# Designing a minibinder for an FdhE homolog

The target is the protein FdhE homolog from Alphaproteobacteria.

Target sequence: MSRKGQAAGADPRQRGDFSTLPPAVHFDPVILPDLAQAYYARRAARLRQLGETSELAAYLGFAADITDVQDAASALVPAHEARALPIDPVAEAEGGLWLPLLDALVDGLRARVTETVRPHLDHVAEMSGEARRQAAAALAGGRFAEVPAEVAPFVWAAFSIWLRALAAGAILPSTGDDAAAEHAQCPVCGIAPVASVILTGARQGLRYLHCALCETDWHMVRAKCSNCGDAGKLEYLSFETAEASVRAECCGHCKGYLKVVSLDRDHAADVVADDLATLPLDAAVEEEGYRRTGFNPFALPG

Starting binder sequence: MNLDNPVIRRRAEEFLALARVVEIRLKNKGEVFPEEYTPEKVEEIYRRSATFLIHILLPEEPAEEALEELLS

A model of the two together, with the target as the first chain:
């Protein structure tokens, strides 16, 4: 009974004709990032597109510049061994193998940032390797208040390149009880999600959560709160219409919320970009007493 | 903050929406600052966050005036 909600928007099933049914609905519990896809470049383009009609245009442009440089810097990921799952992001931050990616990010941003942002970038450039490792470890450990807001987005963006590369090379368990379990946190690296995404195409109508750090997607039944698993008190809030491509899934049981990005409503949407572009919705939902159960890489709790 | 300039007013409203989300998340997530942080240290962290947002959102405007409006 707990899994009925995954079909809420799906067509009724079988009509007795095998040619009209998906053969045995098949989904991967975990979709690892695919490094062959130019997702950073697409995200940056989406951020700028959203900026054309947004009052947050300057902030979306700032995020787009970082994302473009993430794309360029991703070519510099060092050779590495596969990690045992779950990957420990605090240990990876402390290990410092990602530090050249931060150097590349800073160098790539130097010509892009505005004069008012440049001193902040220069500060990051001057940080010692130990300070950089400690900042990333604090962020990965959920100690967001320990890292200044003018440091956090740069450190996280560079560190995320590393974790995405590690996740892409991960070896998933082939079977097990964990394949049926529903995780509130990323099963690859343990980090909270950015948002839910409702997929299209072969996985149309399935809900996945998107990791804020390693970019992994993992399945969760749509009928349940993404945080506590309760099915009885969900509400969906949005500005303007019920057909909006971005909504807030709010749970009356745990008082958590998470954005839901519906690719079947906007095929060009990007979970990070479209979440960031809808920060006014977060403000409205949090005024109603809900708390976000994830975070956006460009809007860390700070 | 001088809100007579309509460009500054519009940017201040966008900025307050972002700052409100940050403030609400700090309060609601249970991300309490370490107990050894004084109230002065907490305010310093908040001011730095707001200053950074101002530098991104209002690159041509005096940050001190915008910061005073945000924190009022």
């Amino acid at each position: 009974m707990s899994r009925k909600g995954q079909a809420a928007g799906a067509d009724p099933r079988q009509r007795g004709d095998f040619s009209t049914l998906p053969p045995a609905v098949h989904f991967d519990p975990v979709i690892l990032p695919d490094l062959a896809q130019a997702y950073y470049a697409r995200r940056a383009a989406r951020l700028r597109q959203l900026g054309e009609t947004s009052e947050l245009a300057a902030y979306l442009g700032f995020a787009a510049d970082i994302t473009d440089v993430q794309d360029a810097a991703s070519a510099l990921v060092p050779a590495h061994e596969a990690r045992a799952l779950p990957i420990d992001p605090v240990a990876e931050a402390e290990g410092g193998l990602w530090l050249p990616l931060l150097d590349a990010l800073v160098d790539g941003l130097r010509a892009r940032v505005t004069e008012t942002v440049r001193p902040h970038l220069d500060h990051v450039a001057e940080m010692s390797g130990e300070a950089r490792r400690q900042a990333a470890a604090a962020l990965a450990g959920g100690r967001f208040a320990e890292v200044p807001a003018e440091v956090a987005p740069f450190v996280w963006a560079a560190f995320s390149i590393w974790l995405r590369a590690l996740a892409a090379g991960a070896i998933l368990p082939s079977t097990g009880d964990d394949a049926a379990a529903e995780h509130a946190q990323c099963p690859v690296c343990g980090i909270a999600p950015v948002a839910s995404v409702i997929l299209t195409g072969a996985r149309q109508g399935l809900r996945y959560l998107h990791c804020a750090l390693c970019e992994t997607d993992w399945h969760m039944v749509r009928a349940k709160c993404s945080n506590c698993g309760d099915a009885g008190k969900l509400e969906y809030l949005s500005f303007e219409t019920a057909e909006a491509s971005v909504r807030a899934e709010c749970c009356g049981h745990c008082k958590g919320y998470l954005k839901v990005v519906s690719l079947d409503r906007d095929h060009a949407a990007d979970v990070v970009a479209d979440d960031l572009a809808t920060l006014p919705l977060d403000a409205a939902v949090e005024e109603e007493g809900y708390r976000r159960t994830g975070f956006n890489p460009f809007a860390l709790p700070g | 903050m001088n809100l007579d300039n309509p460009v500054i007013r519009r940017r201040a409203e966008e900025f307050l929406a972002l700052a409100r989300v940050v403030e609400i998340r700090l309060k609601n997530k249970g991300e309490v600052f370490p107990e050894e942080y004084t109230p002065e240290k907490v305010e310093e962290i908040y001011r730095r966050s707001a200053t950074f947002l101002i530098h991104i959102l209002l690159p041509e405007e005096p940050a001190e005036e915008a910061l005073e409006e945000l924190l009022s």

The structures and binding outcomes described here are all computer predictions, not measurements.

## The aromatic pocket and the target's Glu55 loop

Step 1. Would one expect the K29R/F52H variant to bind less well than the starting design?

Result: Yes, it is predicted to bind far less well, and the starting design stays. The binder's Phe52, on helix 2, sits in a pocket lined by target residues including Phe62, His120, Pro153 and Phe154, while its Lys29, on helix 1, only grazes the surface. The variant cannot be placed reliably, but a smaller, more polar histidine plausibly suits this greasy pocket poorly.

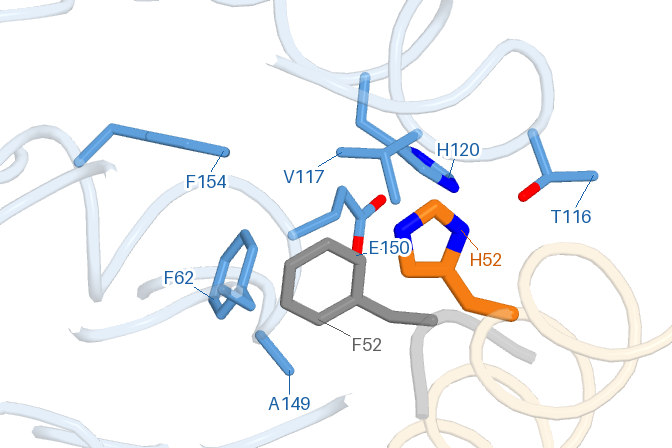
F52H overlaid on the earlier pose, with the old side chain gray, the new one orange and target residues including Phe62, His120 and Phe154 blue. Here and below, any dashes link polar atoms that lie close in one sampled model; the discussion ignores those that don't recur across predictions.

Step 2. If the starting design acquires E14L/V32A, which way does predicted binding move?

Result: Sharply upward, by prediction, and both mutations carry forward. On binder helix 1, Glu14 lies against target Glu55, whereas Leu14 also reaches target Leu56. The binder's Arg10 gains a salt bridge to target Glu55, though its Phe33 leaves target Ala145. Binder position 32 makes no lasting contact either way, so the changes around position 14 are the likelier cause.

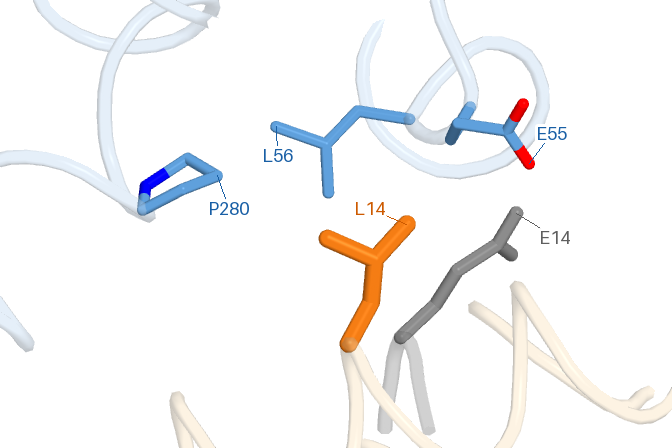
E14L beside target Glu55, Leu56 and Pro280.

Step 3. Is R10I/R20V/I56G/L57Y expected to be worse at binding than the best design so far?

Result: Yes, it is predicted to be far worse, with no dependable pose. The binder's Arg10 and Arg20 pair with target Glu55 and Glu287, which uncharged replacements cannot do. Its Ile56 and Leu57 rest on target Tyr59, where glycine offers no side chain and tyrosine adds bulk. Any of these could contribute.

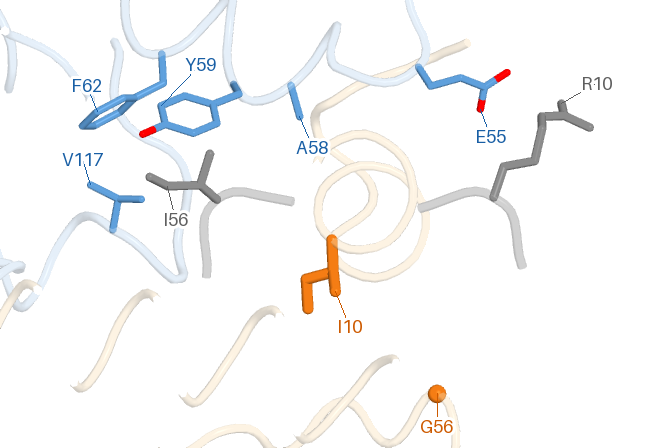
I56G and R10I overlaid on the earlier pose, near target Glu55, Tyr59 and Phe62.

## Around the target's Thr116 and Ala58

Step 4. In your view, is A17I/K29L/H55Q/P59F a gain or a loss for modelled binding?

Result: A predicted gain, and all four carry forward. The binder's Gln55 keeps histidine's hydrogen bond to target His120 and adds packing there, though one bond to target Thr116 goes. Where binder Pro59 only brushes that threonine, Phe59 rests on target Ala58 and Thr114. The binder's Ile17 makes only glancing contact, and its Leu29 nothing steady. No single mutation can take the credit.

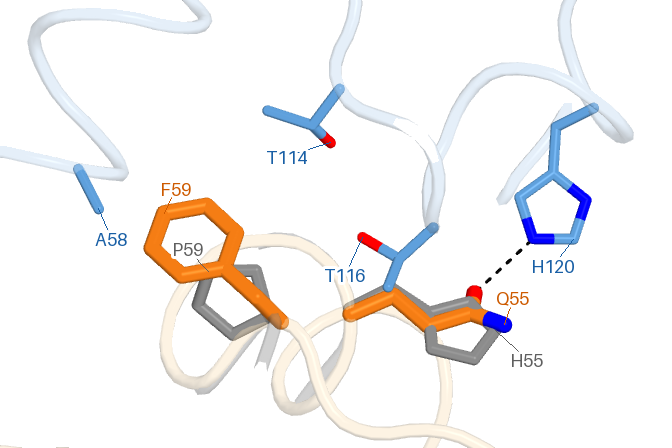
H55Q and P59F with target Ala58, Thr114, Thr116 and His120.

Step 5. Does computed binding get worse or better with L14E/F59P?

Result: Better, the prediction says, so both returns to the starting residues are kept. The binder's Glu14 retains leucine's packing and now hydrogen-bonds to the backbone of target Ala58 and Tyr59, which it does not do in the starting design. These lie at the beginning of a helix, where exposed amides can welcome a carboxylate. Binder Pro59 still meets target Thr114, and binder Ile17 settles onto target Glu55 and Leu56. Glutamate's value may therefore depend on its surroundings, although the two mutations are not separated.

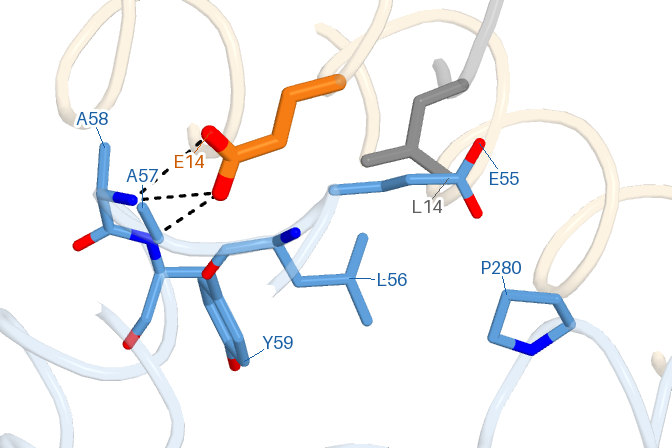
L14E with target Glu55, Leu56, Ala58 and Tyr59.

## The target's acidic helix and Tyr59 patch

Step 6. Would the E14M/I24E/Y37F/L57P variant be expected to bind less well than the best design so far?

Result: Yes, its predicted binding is much weaker, and the step 5 design stays. With no trustworthy pose, the reasons are inferred. In the binder, Met14 cannot reproduce glutamate's hydrogen bonds, Pro57 may distort helix 2, and Phe37 lacks a hydroxyl near target Ala145. Replacing binder Ile24 with glutamate also brings negative charge toward target Glu286 and Glu287.

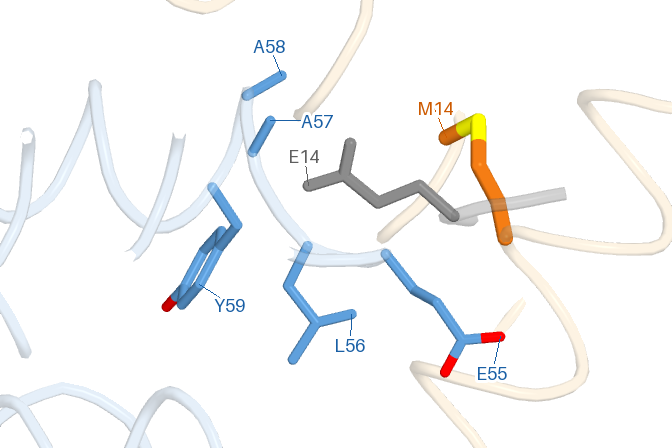
E14M overlaid on the earlier pose, beside target Glu55 through Tyr59.

Step 7. Suppose the best design so far acquires R20A/I24Y/Q55Y/L57F: where does modelled binding go?

Result: Steeply downward, by prediction, and the binder's placement becomes uncertain. Its Ala20 cannot form arginine's salt bridge with target Glu287. The other mutations put aromatic rings where smaller side chains already fit against target Glu286, His120 and Tyr59, so crowding is plausible.

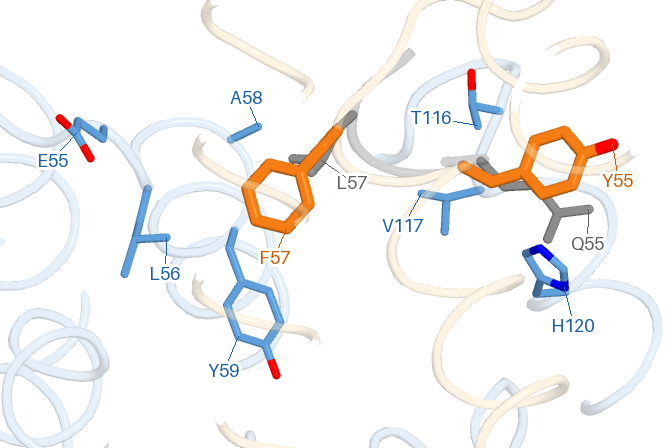
Q55Y and L57F with target Ala58, Tyr59, Thr116 and His120.

Step 8. Is L29H/R48K/F52Y/L57K predicted to be a poorer binder than the best design so far?

Result: Yes, it is modelled as far poorer, and no convincing complex emerges. The binder's Lys48 preserves the charge facing target Glu150, and its position 29 is peripheral. Suspicion falls more on its Tyr52, which adds a hydroxyl at the pocket, and Lys57, which puts charge where leucine covers target Ala58 and Tyr59.

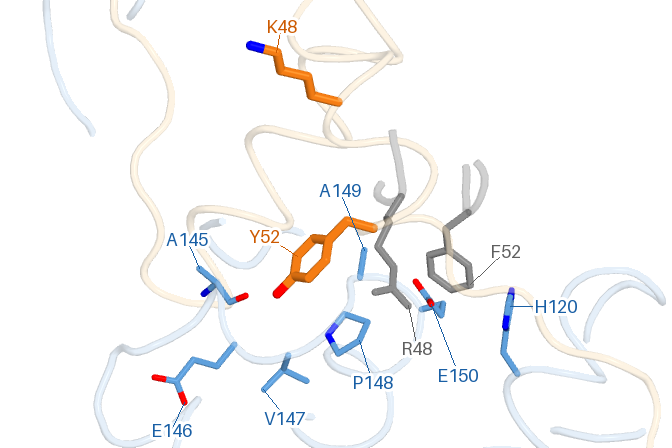
F52Y and R48K overlaid on the earlier pose, near target His120, Pro148 and Glu150.

Step 9. Would you call R11Y/L53F a gain or a loss?

Result: A predicted loss, so it is set aside. The binder's Arg11 lies against target Ala58, which Tyr11 scarcely reaches. Its Phe53 meets target Tyr59 as leucine does, but its Leu57 loses that same contact, perhaps displaced by the larger ring. The hydrogen bond from binder Asn28 to target Glu286 also disappears.

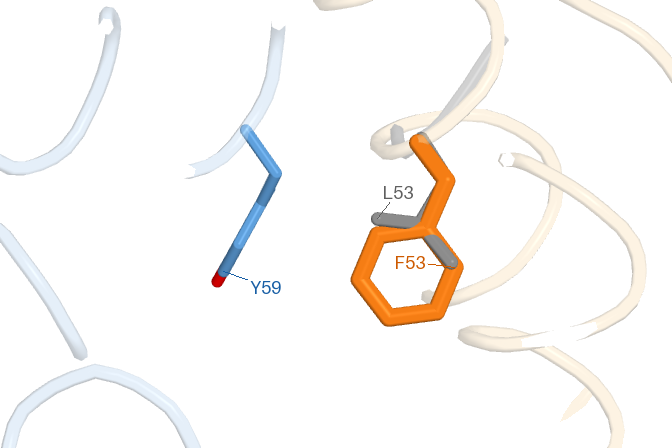
L53F beside target Tyr59.

Step 10. Can you tell whether predicted binding improves or worsens with L29S/L57D?

Result: It is expected to worsen greatly, with no reliable pose. The binder's Leu29 merely skims target Gly302, while its Leu57 covers target Ala58 and Tyr59. A short, charged aspartate is costly to bury there, making L57D the likelier cause.

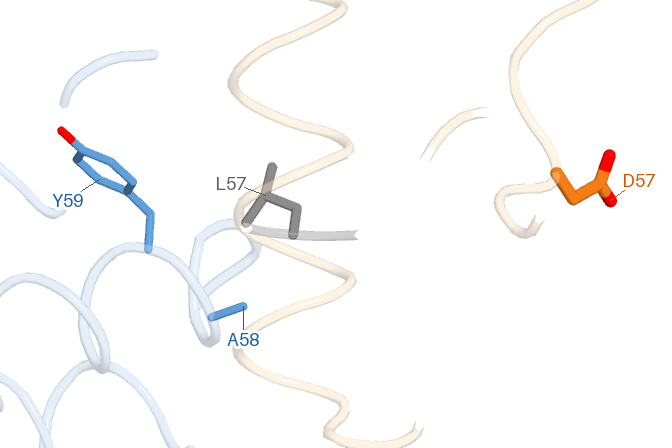
L57D overlaid on the earlier pose, beside target Ala58 and Tyr59.

## The target's Ala145 to Glu150 stretch

Step 11. Would one expect I45S/R48M to bind less well than the best design so far?

Result: No, comparable binding is expected, and the step 5 design stays. The binder's Ser45 gives up isoleucine's packing against target Ala145 and Gly302. Its Met48 still lies on target Pro148 but loses the salt bridge to Glu150. These lost contacts seem dispensable, perhaps because water competes with ion pairs at an interface's edge.

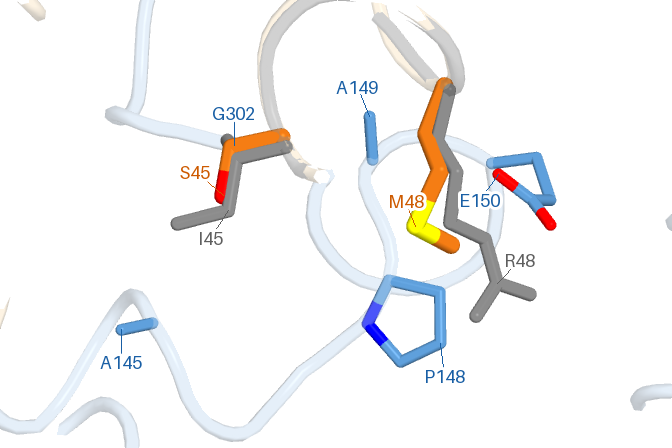
R48M and I45S with target Ala145, Pro148, Glu150 and Gly302.

## The contact faces of the binder's helices

Step 12. If the best design so far takes on I24L/E36Q, which direction does computed binding move?

Result: Nowhere much; it is predicted to stay flat, and neither mutation is kept. The binder's Leu24 touches target Ala283, Glu286 and Glu287 just as isoleucine does, consistent with their similar size and chemistry. Its loop position 36 remains marginal near target Ala145. A new salt bridge from binder Glu31 to target Arg291 brings no evident benefit.

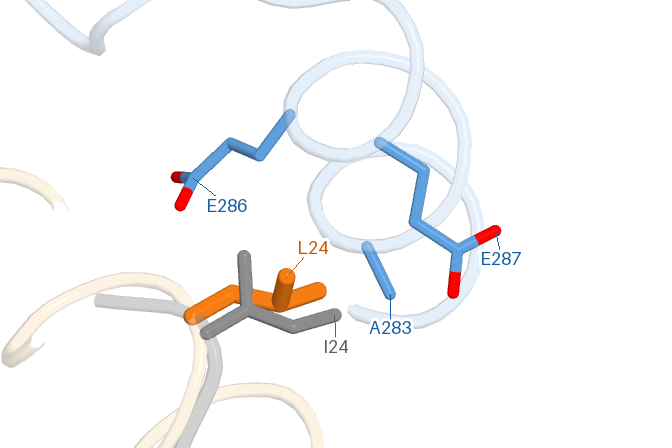
I24L against target Ala283, Glu286 and Glu287.

Step 13. Is E14D/I24T/R25E/L29M expected to be worse at binding the target?

Result: Yes, it is computed to be far worse. The binder's shorter Asp14 loses glutamate's backbone hydrogen bonds and sits near the like charge of target Glu55. Its Glu25 trades arginine's salt bridges with target Asp282 and Glu286 for probable repulsion from Glu286. Binder Thr24 hydrogen-bonds to that glutamate but packs less widely than isoleucine, and binder Met29 stays peripheral. The charge clashes offer the likeliest explanation.

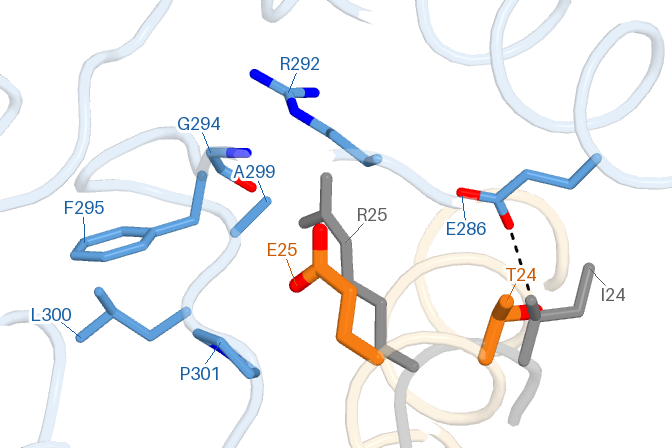
R25E and I24T, with the old binder overlaid on the new pose, near target Glu286, Arg292 and Pro301.

Step 14. Is I17A/F33Y a gain or a loss, in your view?

Result: Seemingly neither; the prediction is a wash, and the best design so far stands. The binder's Ala17 loses most of isoleucine's contact with target Glu55 and Leu56, while its position 33 has no steady partner with either ring. The bond from binder Asn28 to target Glu286 also goes. The contacts do not explain why these losses cost so little.

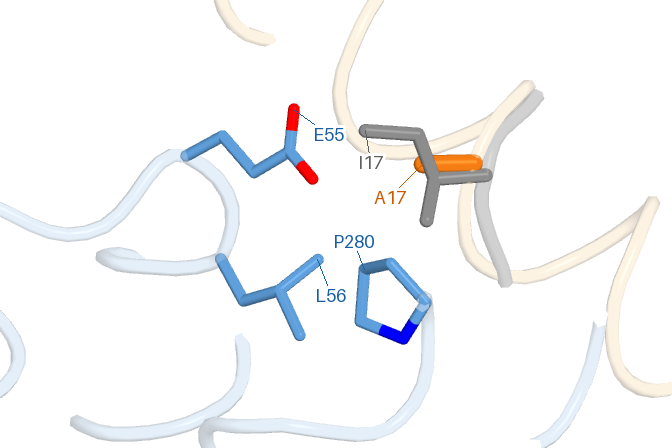
I17A near target Glu55, Leu56 and Pro280.

Step 15. Does modelled binding get worse or better with V21I/Y37F/I56V/L57K?

Result: Much worse, according to the prediction, which yields no credible pose. In the binder, Ile21 adds bulk where valine meets target Leu279, Phe37 drops a hydroxyl, and Val56 shortens the side chain facing target Tyr59 and Phe62. Binder Lys57 is the sharpest chemical change and a plausible culprit, though it is not tested alone.

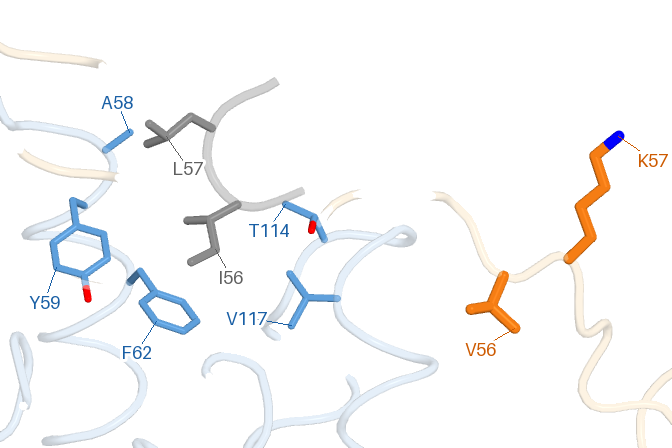
I56V and L57K overlaid on the earlier pose, near target Ala58, Tyr59 and Phe62.

## The whole interface

The best design overall comes from step 5. It differs from the start by A17I/K29L/V32A/H55Q and is predicted to bind far better.

Final sequence: MNLDNPVIRRRAEEFLILARVVEIRLKNLGEAFPEEYTPEKVEEIYRRSATFLIQILLPEEPAEEALEELLS

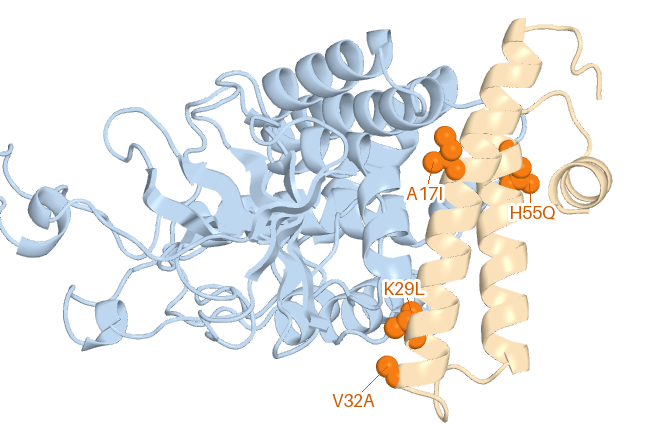
The final complex, with the target pale blue, the binder pale orange and side chains that differ from the start as orange spheres.

On binder helix 2, the predictions favor a nonpolar face: Phe52 in the aromatic pocket, and aliphatic Leu53, Ile56 and Leu57 around target Tyr59. Beside them, polar Gln55 bonds to target Thr116 and His120. Every variant replacing binder Phe52, Ile56 or Leu57 fares far worse, though always alongside other mutations.

On binder helix 1, they favor Glu14, long enough to reach the target backbone, medium-sized nonpolar residues at 21 and 24, and Arg20 and Arg25 facing the target's acidic helix. Binder positions 17, 33, 36, 45 and 48 appear more forgiving. The predictions argue against acids facing target Glu286, extra aromatic bulk at already packed sites, and polar or charged replacements on the binder's nonpolar face.